The starting design was an antibody Fv modelled against an SRPBCC family protein from Actinomycetes, with its heavy-chain CDR-H3 loop lying against a target strand and the loop that follows it. All structures and effects on binding were computed predictions, not measurements.

Target sequence: MIRNVHSRDLGVPAGPFVDRIQELWPPAWGRQEFDRPLGVGADGGHGPIRYHCTEYVPGSSITFEFSDRDGTHTLSASGTVLTHELIGRFALARRLQWALVIRWLHDACLEDFLDGCERAAGREPAAPARWSPWVRLVRRAFGLLMRQRQRA

Starting design: VH: QVQLVQSGGEVKKPGASVKVSCKASGYDITYNAISWVRQAPGQGLEWMGWIDAYNRKIKYAQKVQGRVSMTIDTHTSTANMELRSLRSDDTAVYYCAKLLIILTVKKTYYEIDVWGQGTTVTVSS VL: DVVMTQSPLSLPVTLGQPASISCRSSQSVLNSNGNYYLSWFQQRPGQSPRRLIYKVSNRASGVPDRFSGSGSGTDFTLKISRVEAEDVGVYYCMQNFQSPFTFGGGTKVEIK

In silico complex, binder last:
């Protein structure tokens, strides 16, 4: 079982930021898009990552279930703290893919998201997210791959 | 911080009405619901109903159906419960409670989060 | 209506020792999403109730980790790993699976 957690104290009540997940999602990682307005039953995701909303507590939490793998991700608020949790029960191949590649992209994406939330809350993050050389390399490789598929 | 502050205790005669108010602070009442729960002296907790400002729905417990009205004023962040045609067995402490609205694929659920301090209503001749 | 049955009705405990409170529902409170809609509340003498546990096992904010919830099917348990003097009061389970919301009869926890 994989569990990945990212948290940020926004210094203001975090609940409204749960409701604004789609608006605040970092565009550099693909816009969050769904087949209907975001809410329970909405199906979509960002980039190649597909999921659907299974639970929504307005001003408190929103939960998505992955469409192509066993797992969930939840954005939740407690006081001024915004937390994103990913839980995955992935097969061996996907666990290896996660450990080597996807986790690092996920970590970078979530830290960018939380920086954006903190800026939207009216303050600059103390330690702004920086992409590691590995993340930069992988993004470049994915960019080349995506351009090849579009031409095909 | 989330807080629910209720109106003061009241003494009423049988047949009268009582209105209990509940002022919410520290959260947006328009994205939540309010449940009313009462506790007769020396007894357990009894659910009376809820009002959902987000989905614009109300549900009353059958025991009080027809005698109870619940409203939310979003401008003042205040919930009100009015109980009419009071009887002596309506003597209780009345609580308002913040309800989280849990939207799921099949059904909406409501979860009590924070309670008000309670309002004692005494019905006596 | 879902009937909630608590036991024991009265629970005298020695300070520092564990306590266990049982709650049984007359029917399932399980959603197809895998969540049980079962909560626990504490009511100290002269106070309003306070949420301890939601969805069987999740501690509410500010609740000490000596409180834990468990259960499945129709049988649920609240445990206090080491009872403290401030834990005196009445404990209620509640199902919020369907209206009307229903509470157990309460368990009064006292220090011996």
């Amino acid at each position: 079982m994989i569990r990945n957690v990212h948290s940020r104290d926004l210094g203001v009540p975090a609940g409204p930021f749960v409701d604004r997940i789609q608006e605040l999602w970092p565009p550099a990682w693909g816009r969050q898009e769904f087949d209907r307005p975001l809410g329970v039953g909405a199906d979509g995701g960002h980039g190649p990552i597909r999921y659907h909303c299974t639970e929504y507590v307005p001003g408190s939490s929103i939960t998505f279930e992955f469409s192509d793998r066993d797992g969930t991700h939840t954005l939740s608020a407690s006081g001024t703290v915004l937390t994103h949790e990913l839980i995955g029960r992935f097969a061996l191949a996907r666990r290896l893919q996660w450990a080597l590649v996807i986790r690092w992209l996920h970590d970078a994406c979530l830290e960018d998201f939380l920086d954006g939330c903190e800026r939207a809350a009216g303050r600059e993050p103390a330690a702004p997210a920086r992409w590691s050389p590995w993340v930069r390399l992988v993004r470049r490789a994915f960019g080349l791959l995506m351009r090849q598929r579009q031409r095909a | 911080q989330v807080q629910l502050v209720q109106s003061g205790g009241e003494v009423k005669k049988p047949g009268a009405s009582v209105k209990v108010s509940c002022k919410a602070s520290g959260y947006d009442i328009t994205y939540n619901a309010i449940s009313w729960v009462r506790q007769a002296p020396g007894q357990g907790l009894e659910w009376m109903g809820w009002i959902d400002a987000y989905n614009r729905k109300i549900k009353y417990a059958q025991k009080v159906q027809g005698r109870v009205s619940m409203t939310i004023d979003t401008h003042t962040s205040t919930a009100n419960m009015e109980l009419r045609s009071l009887r002596s067995d309506d003597t209780a402490v009345y609580y308002c409670a913040k309800l989280l609205i849990i939207l799921t694929v099949k059904k909406t659920y409501y979860e009590i989060d924070v309670w008000g301090q309670g309002t004692t209503v005494t019905v006596s001749s | 209506d879902v009937v909630m049955t608590q036991s024991p009705l009265s629970l005298p405990v020695t300070l520092g020792q564990p306590a266990s409170i049982s709650c049984r529902s007359s029917q399932s409170v399980l959603n197809s999403n895998g969540n049980y809609y079962l909560s626990w509340f504490q009511q100290r003498p002269g106070q309003s109730p306070r949420r301890l546990i939601y969805k069987v096992s999740n501690r509410a904010s500010g609740v000490p980790d000596r409180f834990s919830g468990s259960g499945s099917g129709t049988d649920f348990t609240l445990k206090i790993s080491r009872v403290e003097a401030e834990d005196v009061g009445v404990y209620y389970c509640m199902q919020n699976f369907q209206s009307p919301f229903t509470f157990g009869g309460g368990t009064k926890v006292e220090i011996k």

Numbering runs sequentially along each chain and follows no antibody scheme. Binder residues are labelled heavy or light.

In CDR-H3, heavy Leu103 formed a main-chain hydrogen bond with the backbone of target Tyr56 and rested against target Tyr56 and Pro58. Heavy Ile102 covered target Glu55 and Val57, heavy Leu100 also met Val57, and heavy Val105 reached target Val40. Heavy Tyr31 and Tyr54 both leaned on target Pro58. Target Glu55 made a hydrogen bond with light Asn35 and a salt bridge with light Lys55.

Step 1 made the replacement light Asn33Lys in CDR-L1, where the asparagine had only grazed target Glu55. The change was predicted to strengthen binding, and the variant became the working design. The lysine formed a salt bridge with target Glu65, suggesting that its length and positive charge let it use a carboxylate beyond the reach of asparagine.

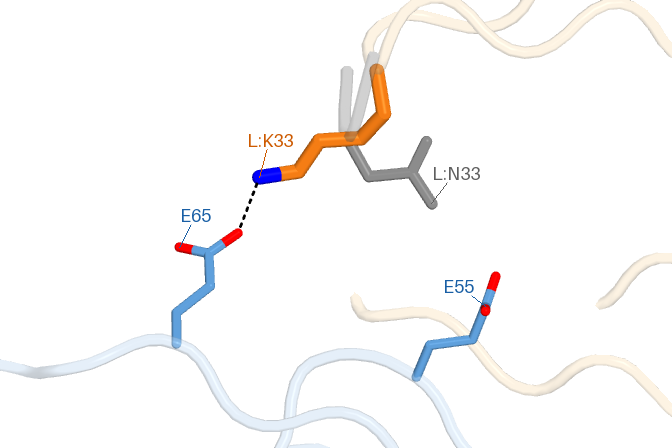
Light Asn33Lys is shown with target Glu55 and Glu65, with the old side chain gray, the new one orange and target residues blue, as in all close-ups. These views use one predicted model apiece and draw its polar contacts as dashes; some don't hold up in repeat predictions, and the text doesn't count them.

Step 2 introduced heavy Tyr54Arg/Ile101Phe/Ile102Leu. Heavy Tyr54 had rested on target Pro58, heavy Ile101 had skimmed target Tyr56, Val57 and Pro58, and heavy Ile102 had covered target Glu55 and Val57. The variant was a far poorer predicted binder and was dropped. It could not be placed reliably on the target, so no contacts were available to explain the loss.

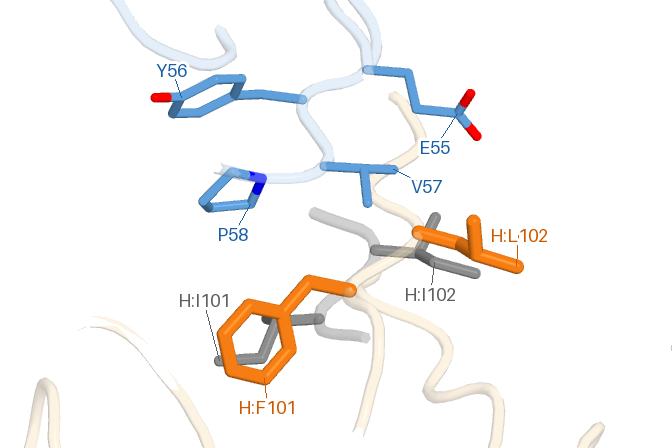
Heavy Ile101Phe/Ile102Leu is overlaid on the earlier pose, beside target Glu55, Tyr56, Val57 and Pro58.

Step 3 tested light Ser61Thr in CDR-L2, at a serine in marginal contact with target Ser78. Predicted binding was essentially unchanged, and the serine stayed. The threonine formed a hydrogen bond with target Ser78, but such a bond at the edge of an interface may do little more than replace one to water.

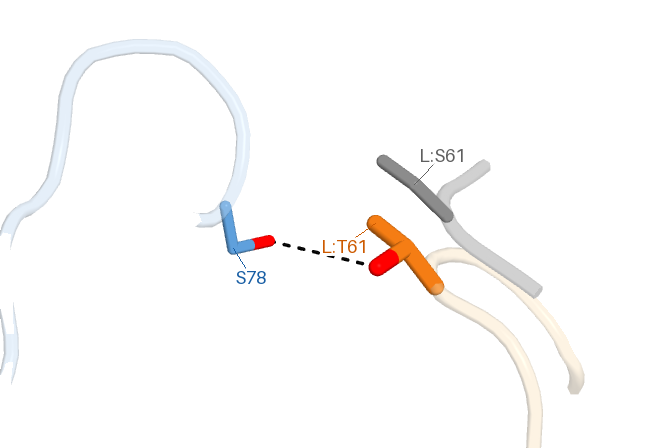
Light Ser61Thr is shown beside target Ser78.

In step 4, heavy Tyr31Arg replaced the CDR-H1 ring that lay against target Pro58. This variant was predicted to bind more tightly and was carried forward. The arginine kept the proline contact while adding a salt bridge to target Asp19 and a hydrogen bond to target Tyr56. Its aliphatic stem probably stood in for the ring, leaving the charged tip free to reach polar partners.

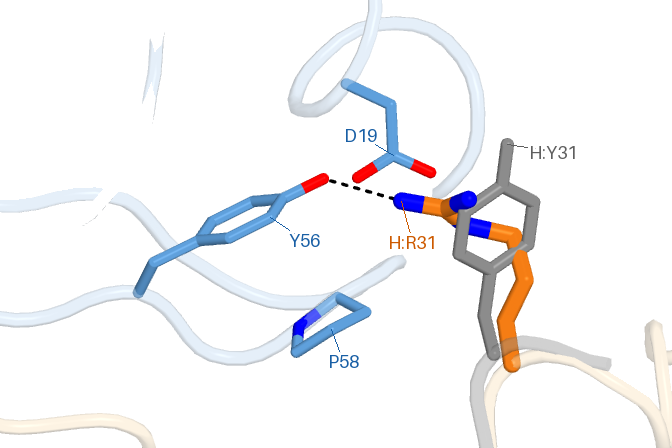
Heavy Tyr31Arg is shown with target Asp19, Tyr56 and Pro58.

Step 5 returned to the serine that brushed target Ser78, with light Ser61Phe. The calculation had no clear preference, and the working design was retained. The ring made only glancing contact with target Ser78 and Gly79, consistent with a position too peripheral for either threonine or phenylalanine to matter.

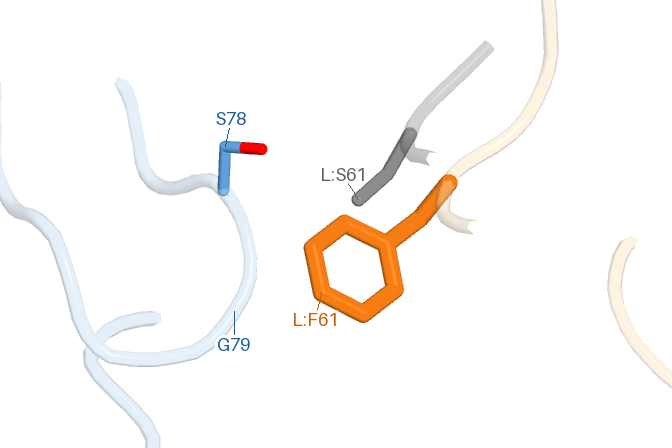
Light Ser61Phe is shown beside target Ser78 and Gly79.

Step 6 combined heavy Leu100Gln/Ile101Leu/Thr104Ile. Heavy Leu100 had pressed against target Val57, whereas heavy Ile101 only skimmed target Tyr56 to Pro58, and heavy Thr104 lay loosely by target Val40, Thr54 and Glu55. The combination was strongly disfavored by the calculation and was discarded. Heavy Gln100 kept the Val57 contact and hydrogen-bonded to the backbone of target Pro58, heavy Leu101 settled against that proline, and heavy Ile104 met target Glu55. These apparent gains did not explain the result.

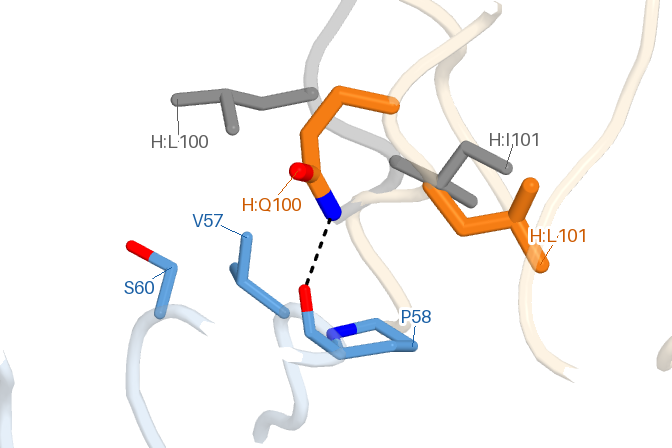
Heavy Leu100Gln/Ile101Leu is shown with target Val57, Pro58 and Ser60.

Step 7 joined heavy Ile101Pro to light Val56Met/Phe101Leu. The isoleucine had lightly touched target Tyr56 to Pro58, and neither light-chain residue had a persistent target contact. Together the replacements were predicted to weaken binding, and none was kept. Contacts at the replaced positions stayed as they were, while light Ser61 gained a hydrogen bond to target Ser78. The cost may have lain in loop shape or packing within the Fv.

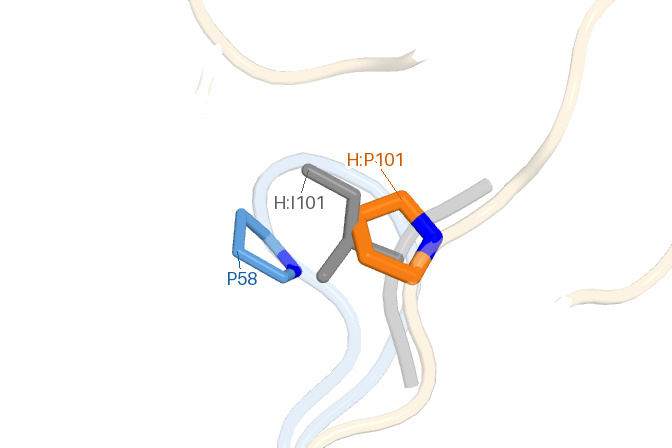
Heavy Ile101Pro is shown beside target Pro58.

Step 8 paired heavy Ile102Pro with light Tyr37Phe/Ser61Ile. Heavy Ile102 had sat on target Glu55 and Val57, while light Tyr37 and Ser61 grazed target Glu55 and Ser78, respectively. Predicted to bind much more weakly, the variant was set aside. No dependable pose emerged. Proline could have distorted the backbone next to the hydrogen bond made by heavy Leu103, although its effect was not isolated.

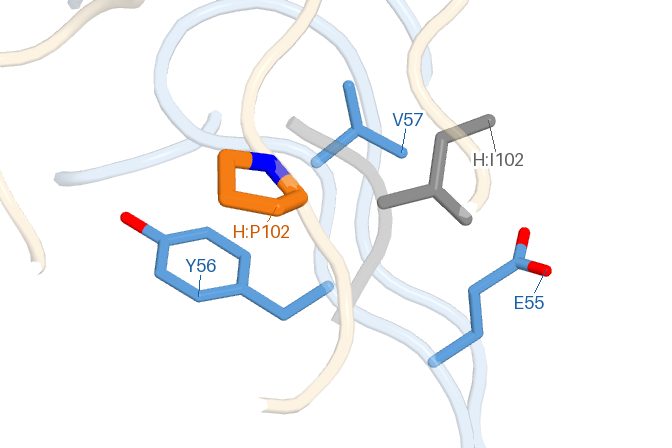
Heavy Ile102Pro is superimposed on the earlier pose, with target Glu55, Tyr56 and Val57.

Step 9 made heavy Ile102Tyr alone, again replacing the side chain that covered target Glu55 and Val57. This was predicted to weaken binding greatly, so the isoleucine remained. The tyrosine still met Val57 but no longer lay against Glu55, and the binder shifted on the target. The large ring probably could not fit the space occupied by a compact, branched side chain.

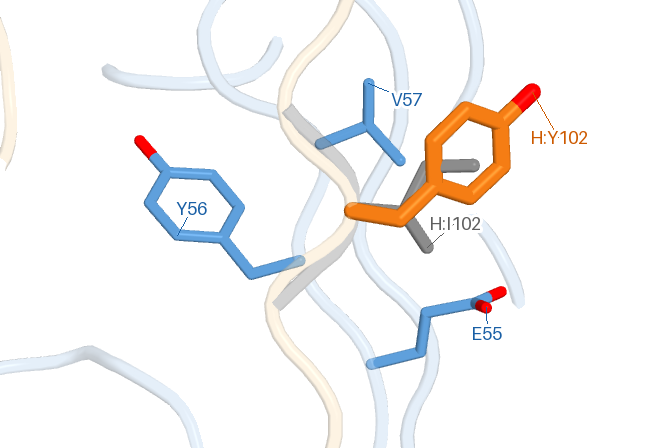
Heavy Ile102Tyr is shown with target Glu55, Tyr56 and Val57.

Step 10 brought together heavy Arg31Ile/Ile102Thr and light Tyr37Pro. The arginine had engaged target Asp19, Tyr56 and Pro58, the isoleucine had covered target Glu55 and Val57, and the tyrosine had brushed Glu55. The calculation strongly disfavored the set, which was not adopted. Its placement was uncertain, but the loss of a positive charge, a smaller hydrophobic surface and a proline in CDR-L1 could each have contributed.

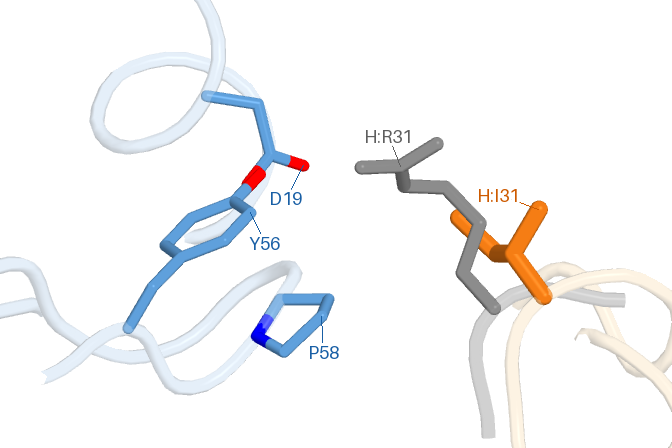
Heavy Arg31Ile is overlaid on the earlier pose, near target Asp19, Tyr56 and Pro58.

Step 11 altered consecutive residues with heavy Ile101Leu/Ile102Tyr/Leu103Val. This stretch had run along target Glu55 to Pro58, with heavy Leu103 supplying the backbone hydrogen bond to target Tyr56. The result was a much poorer predicted binder, and the working design stood. No reliable arrangement of the complex was found. The tyrosine, costly by itself in step 9, may have been enough to cause the loss, leaving the other replacements hard to judge.

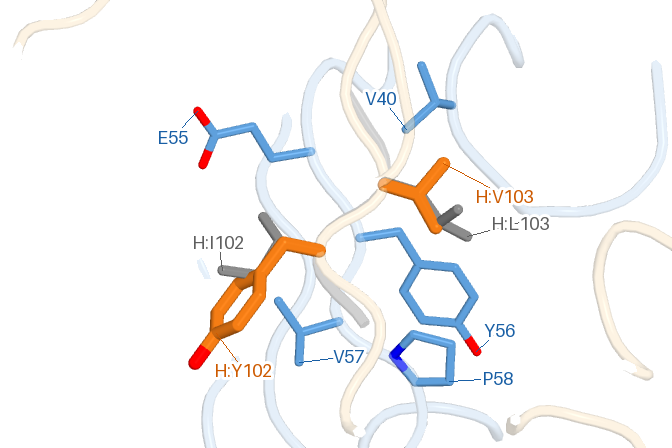
Heavy Ile102Tyr/Leu103Val is shown with target Val40, Glu55, Tyr56, Val57 and Pro58.

Step 12 introduced heavy Arg31Pro/Tyr54Lys/Leu100Glu. The arginine had bonded to target Asp19 and Tyr56 and shared target Pro58 with the tyrosine, while the leucine lay on target Val57. Binding was predicted to be far weaker, and the variant was dropped. With no trustworthy pose, the cause remained open, though the set removed a salt bridge and put charges where ring and aliphatic surfaces had met nonpolar target residues.

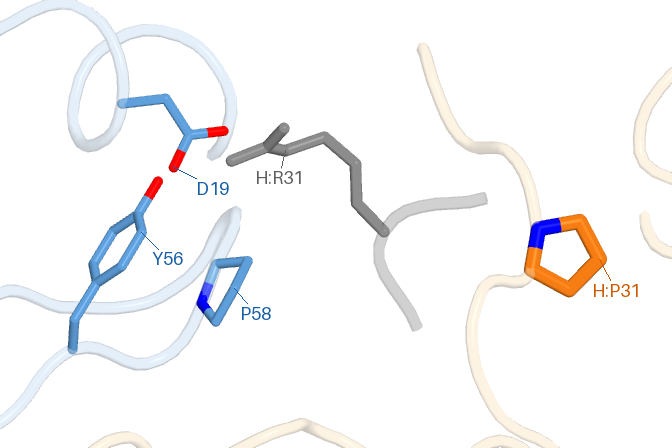
Heavy Arg31Pro is superimposed on the earlier pose, with target Asp19, Tyr56 and Pro58.

Step 13 combined heavy Arg31Met/Thr104Arg with light Tyr37Asn. Heavy Arg31 had contacted target Asp19, Tyr56 and Pro58. The threonine had grazed target Val40, Thr54 and Glu55, and the tyrosine only Glu55. The variant was predicted to bind far more weakly and was not kept. Heavy Met31 retained only the proline contact, light Asn37 made no lasting contact, and heavy Arg104 lay against target Glu55 in a salt bridge. That bridge evidently did not offset the other changes, perhaps because the glutamate already had light-chain partners.

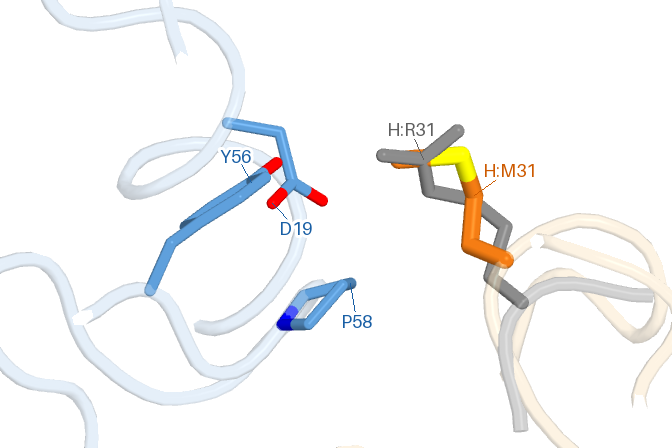
Heavy Arg31Met is shown with target Asp19, Tyr56 and Pro58.

Step 14 made heavy Asn32Tyr/Leu99Met/Leu103Ile. Heavy Asn32 had just reached target Pro58, heavy Leu99 had no consistent target contact, and heavy Leu103 had rested on target Tyr56 and Pro58 while bonding to the Tyr56 backbone. The calculation favored this combination, which became the working design. Heavy Ile103 preserved those interactions and also reached target Val40. Heavy Tyr32 only brushed target Pro58 and Gly59, and heavy Met99 still had no stable target partner. Nearby, heavy Thr104 closed onto target Glu55, and heavy Val105 moved from target Val40 to Thr54. A snugger seating of CDR-H3 was a plausible cause, but no single replacement could be credited.

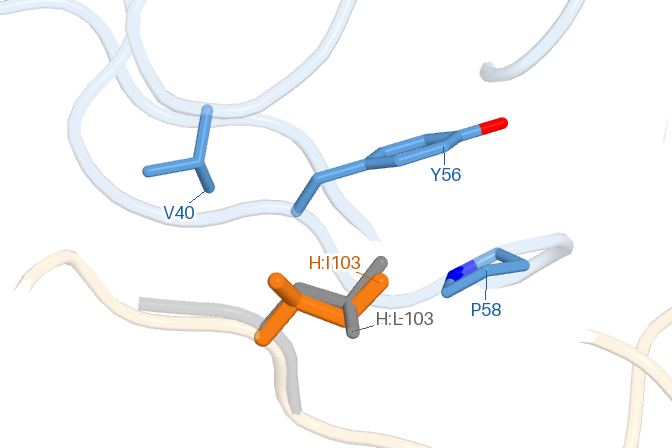
Heavy Leu103Ile is shown with target Val40, Tyr56 and Pro58.

Step 15 restored a starting residue through heavy Arg31Tyr. At this stage the arginine held its salt bridge to target Asp19 and its hydrogen bond to target Tyr56. The variant was predicted to bind about as tightly, and arginine was retained. The tyrosine lay against target Asp19 and Pro58. This packing apparently matched the polar bonds in value, suggesting that the advantage seen in step 4 depended on the surrounding residues.

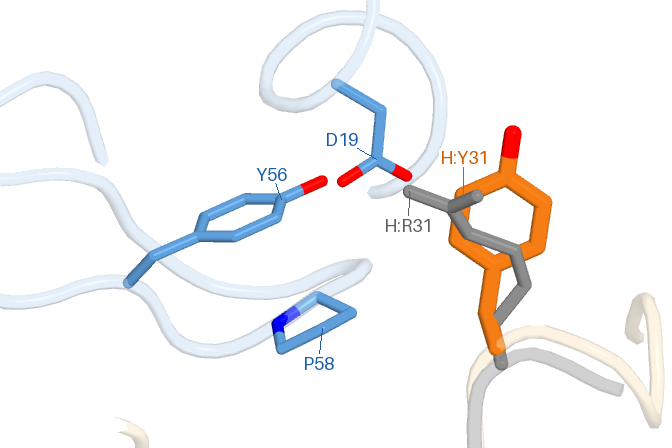
Heavy Arg31Tyr is shown with target Asp19, Tyr56 and Pro58.

Step 16 tested heavy Ile101Glu alone, at a residue in only faint contact with target Tyr56, Val57 and Pro58. The replacement was predicted to weaken binding severely and was rejected. The complex had no well-defined pose. The isoleucine may have supported the shape of CDR-H3, or a carboxylate may have been poorly tolerated beside a nonpolar patch flanked by acidic residues.

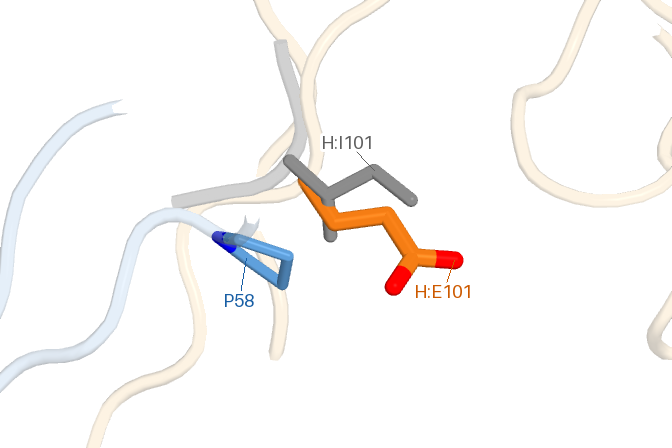
Heavy Ile101Glu is shown beside target Pro58.

Step 17 combined heavy Arg31Tyr/Tyr54Arg/Ile102Asn. The arginine had bonded to target Asp19 and Tyr56, the tyrosine had leaned on target Pro58, and the isoleucine had covered target Glu55 and Val57. A far poorer predicted binder resulted, and it was discarded. The Fv adopted a different pose, in which heavy Tyr31 lay against target Gly47, Arg50 and Arg149, hydrogen-bonding to Arg149 and the Gly47 backbone. Heavy Arg54 had no persistent partner, and heavy Asn102 grazed target His52 and Ser67. Since heavy Arg31Tyr alone had been neutral, one or both of the other replacements probably undid the original fit.

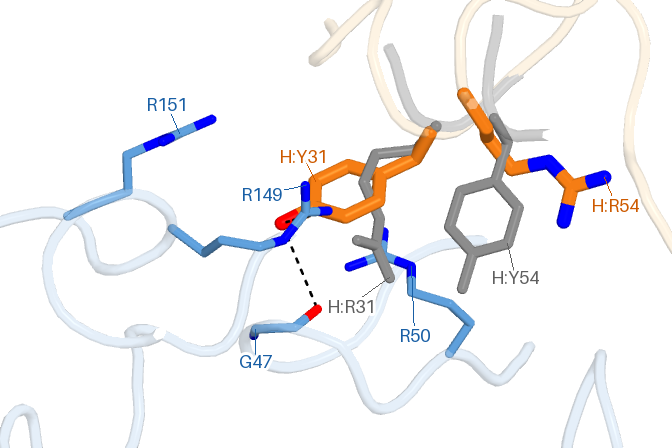
Heavy Arg31Tyr/Tyr54Arg is shown with target Gly47, Arg50, Arg149 and Arg151, with the earlier binder overlaid on the new pose.

The best design overall was that of step 14, carrying light Asn33Lys and heavy Tyr31Arg/Asn32Tyr/Leu99Met/Leu103Ile. It was predicted to bind far more tightly than the starting design, and its interface was modelled with confidence.

Final design: VH: QVQLVQSGGEVKKPGASVKVSCKASGYDITRYAISWVRQAPGQGLEWMGWIDAYNRKIKYAQKVQGRVSMTIDTHTSTANMELRSLRSDDTAVYYCAKMLIIITVKKTYYEIDVWGQGTTVTVSS VL: DVVMTQSPLSLPVTLGQPASISCRSSQSVLNSKGNYYLSWFQQRPGQSPRRLIYKVSNRASGVPDRFSGSGSGTDFTLKISRVEAEDVGVYYCMQNFQSPFTFGGGTKVEIK

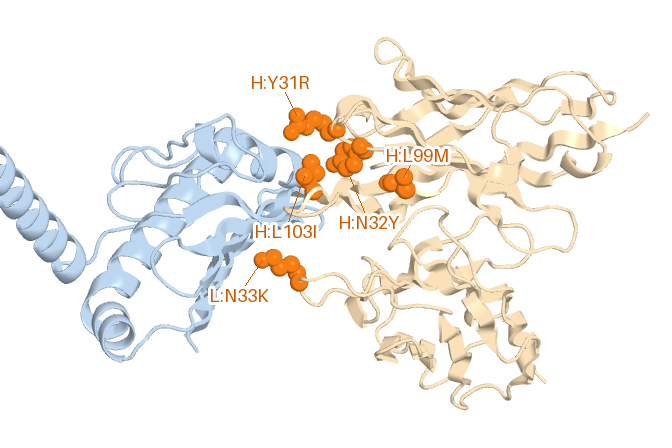
The whole final complex is shown with the target pale blue, the binder pale orange and the side chains that differ from the start as orange spheres.

On this target, the predictions favored a closely fitted, largely aliphatic CDR-H3 along target Thr54 to Pro58. Isoleucine was preferred at heavy 102, over target Glu55 and Val57: every variant that changed it fared far worse, although only tyrosine was tested alone. Heavy 103 supplied the backbone hydrogen bond to target Tyr56 and suited leucine or isoleucine, the latter belonging to the best combination. Heavy Thr104 and Val105 continued the packing along the strand, and the ring of heavy Tyr54 covered target Pro58. Around this core, the calculation favored long, positively charged side chains within reach of free carboxylates, namely lysine at light 33 for target Glu65 and arginine at heavy 31 for target Asp19, though tyrosine served about as well at heavy 31 in the final setting. Threonine or phenylalanine at light 61 offered no clear gain. The predictions argued against a bulky ring at heavy 102 and a negative charge at heavy 101 and, less certainly because they were tried only in combinations, against prolines in the contacting loops, positive charges at heavy 54 and polar residues at heavy 100.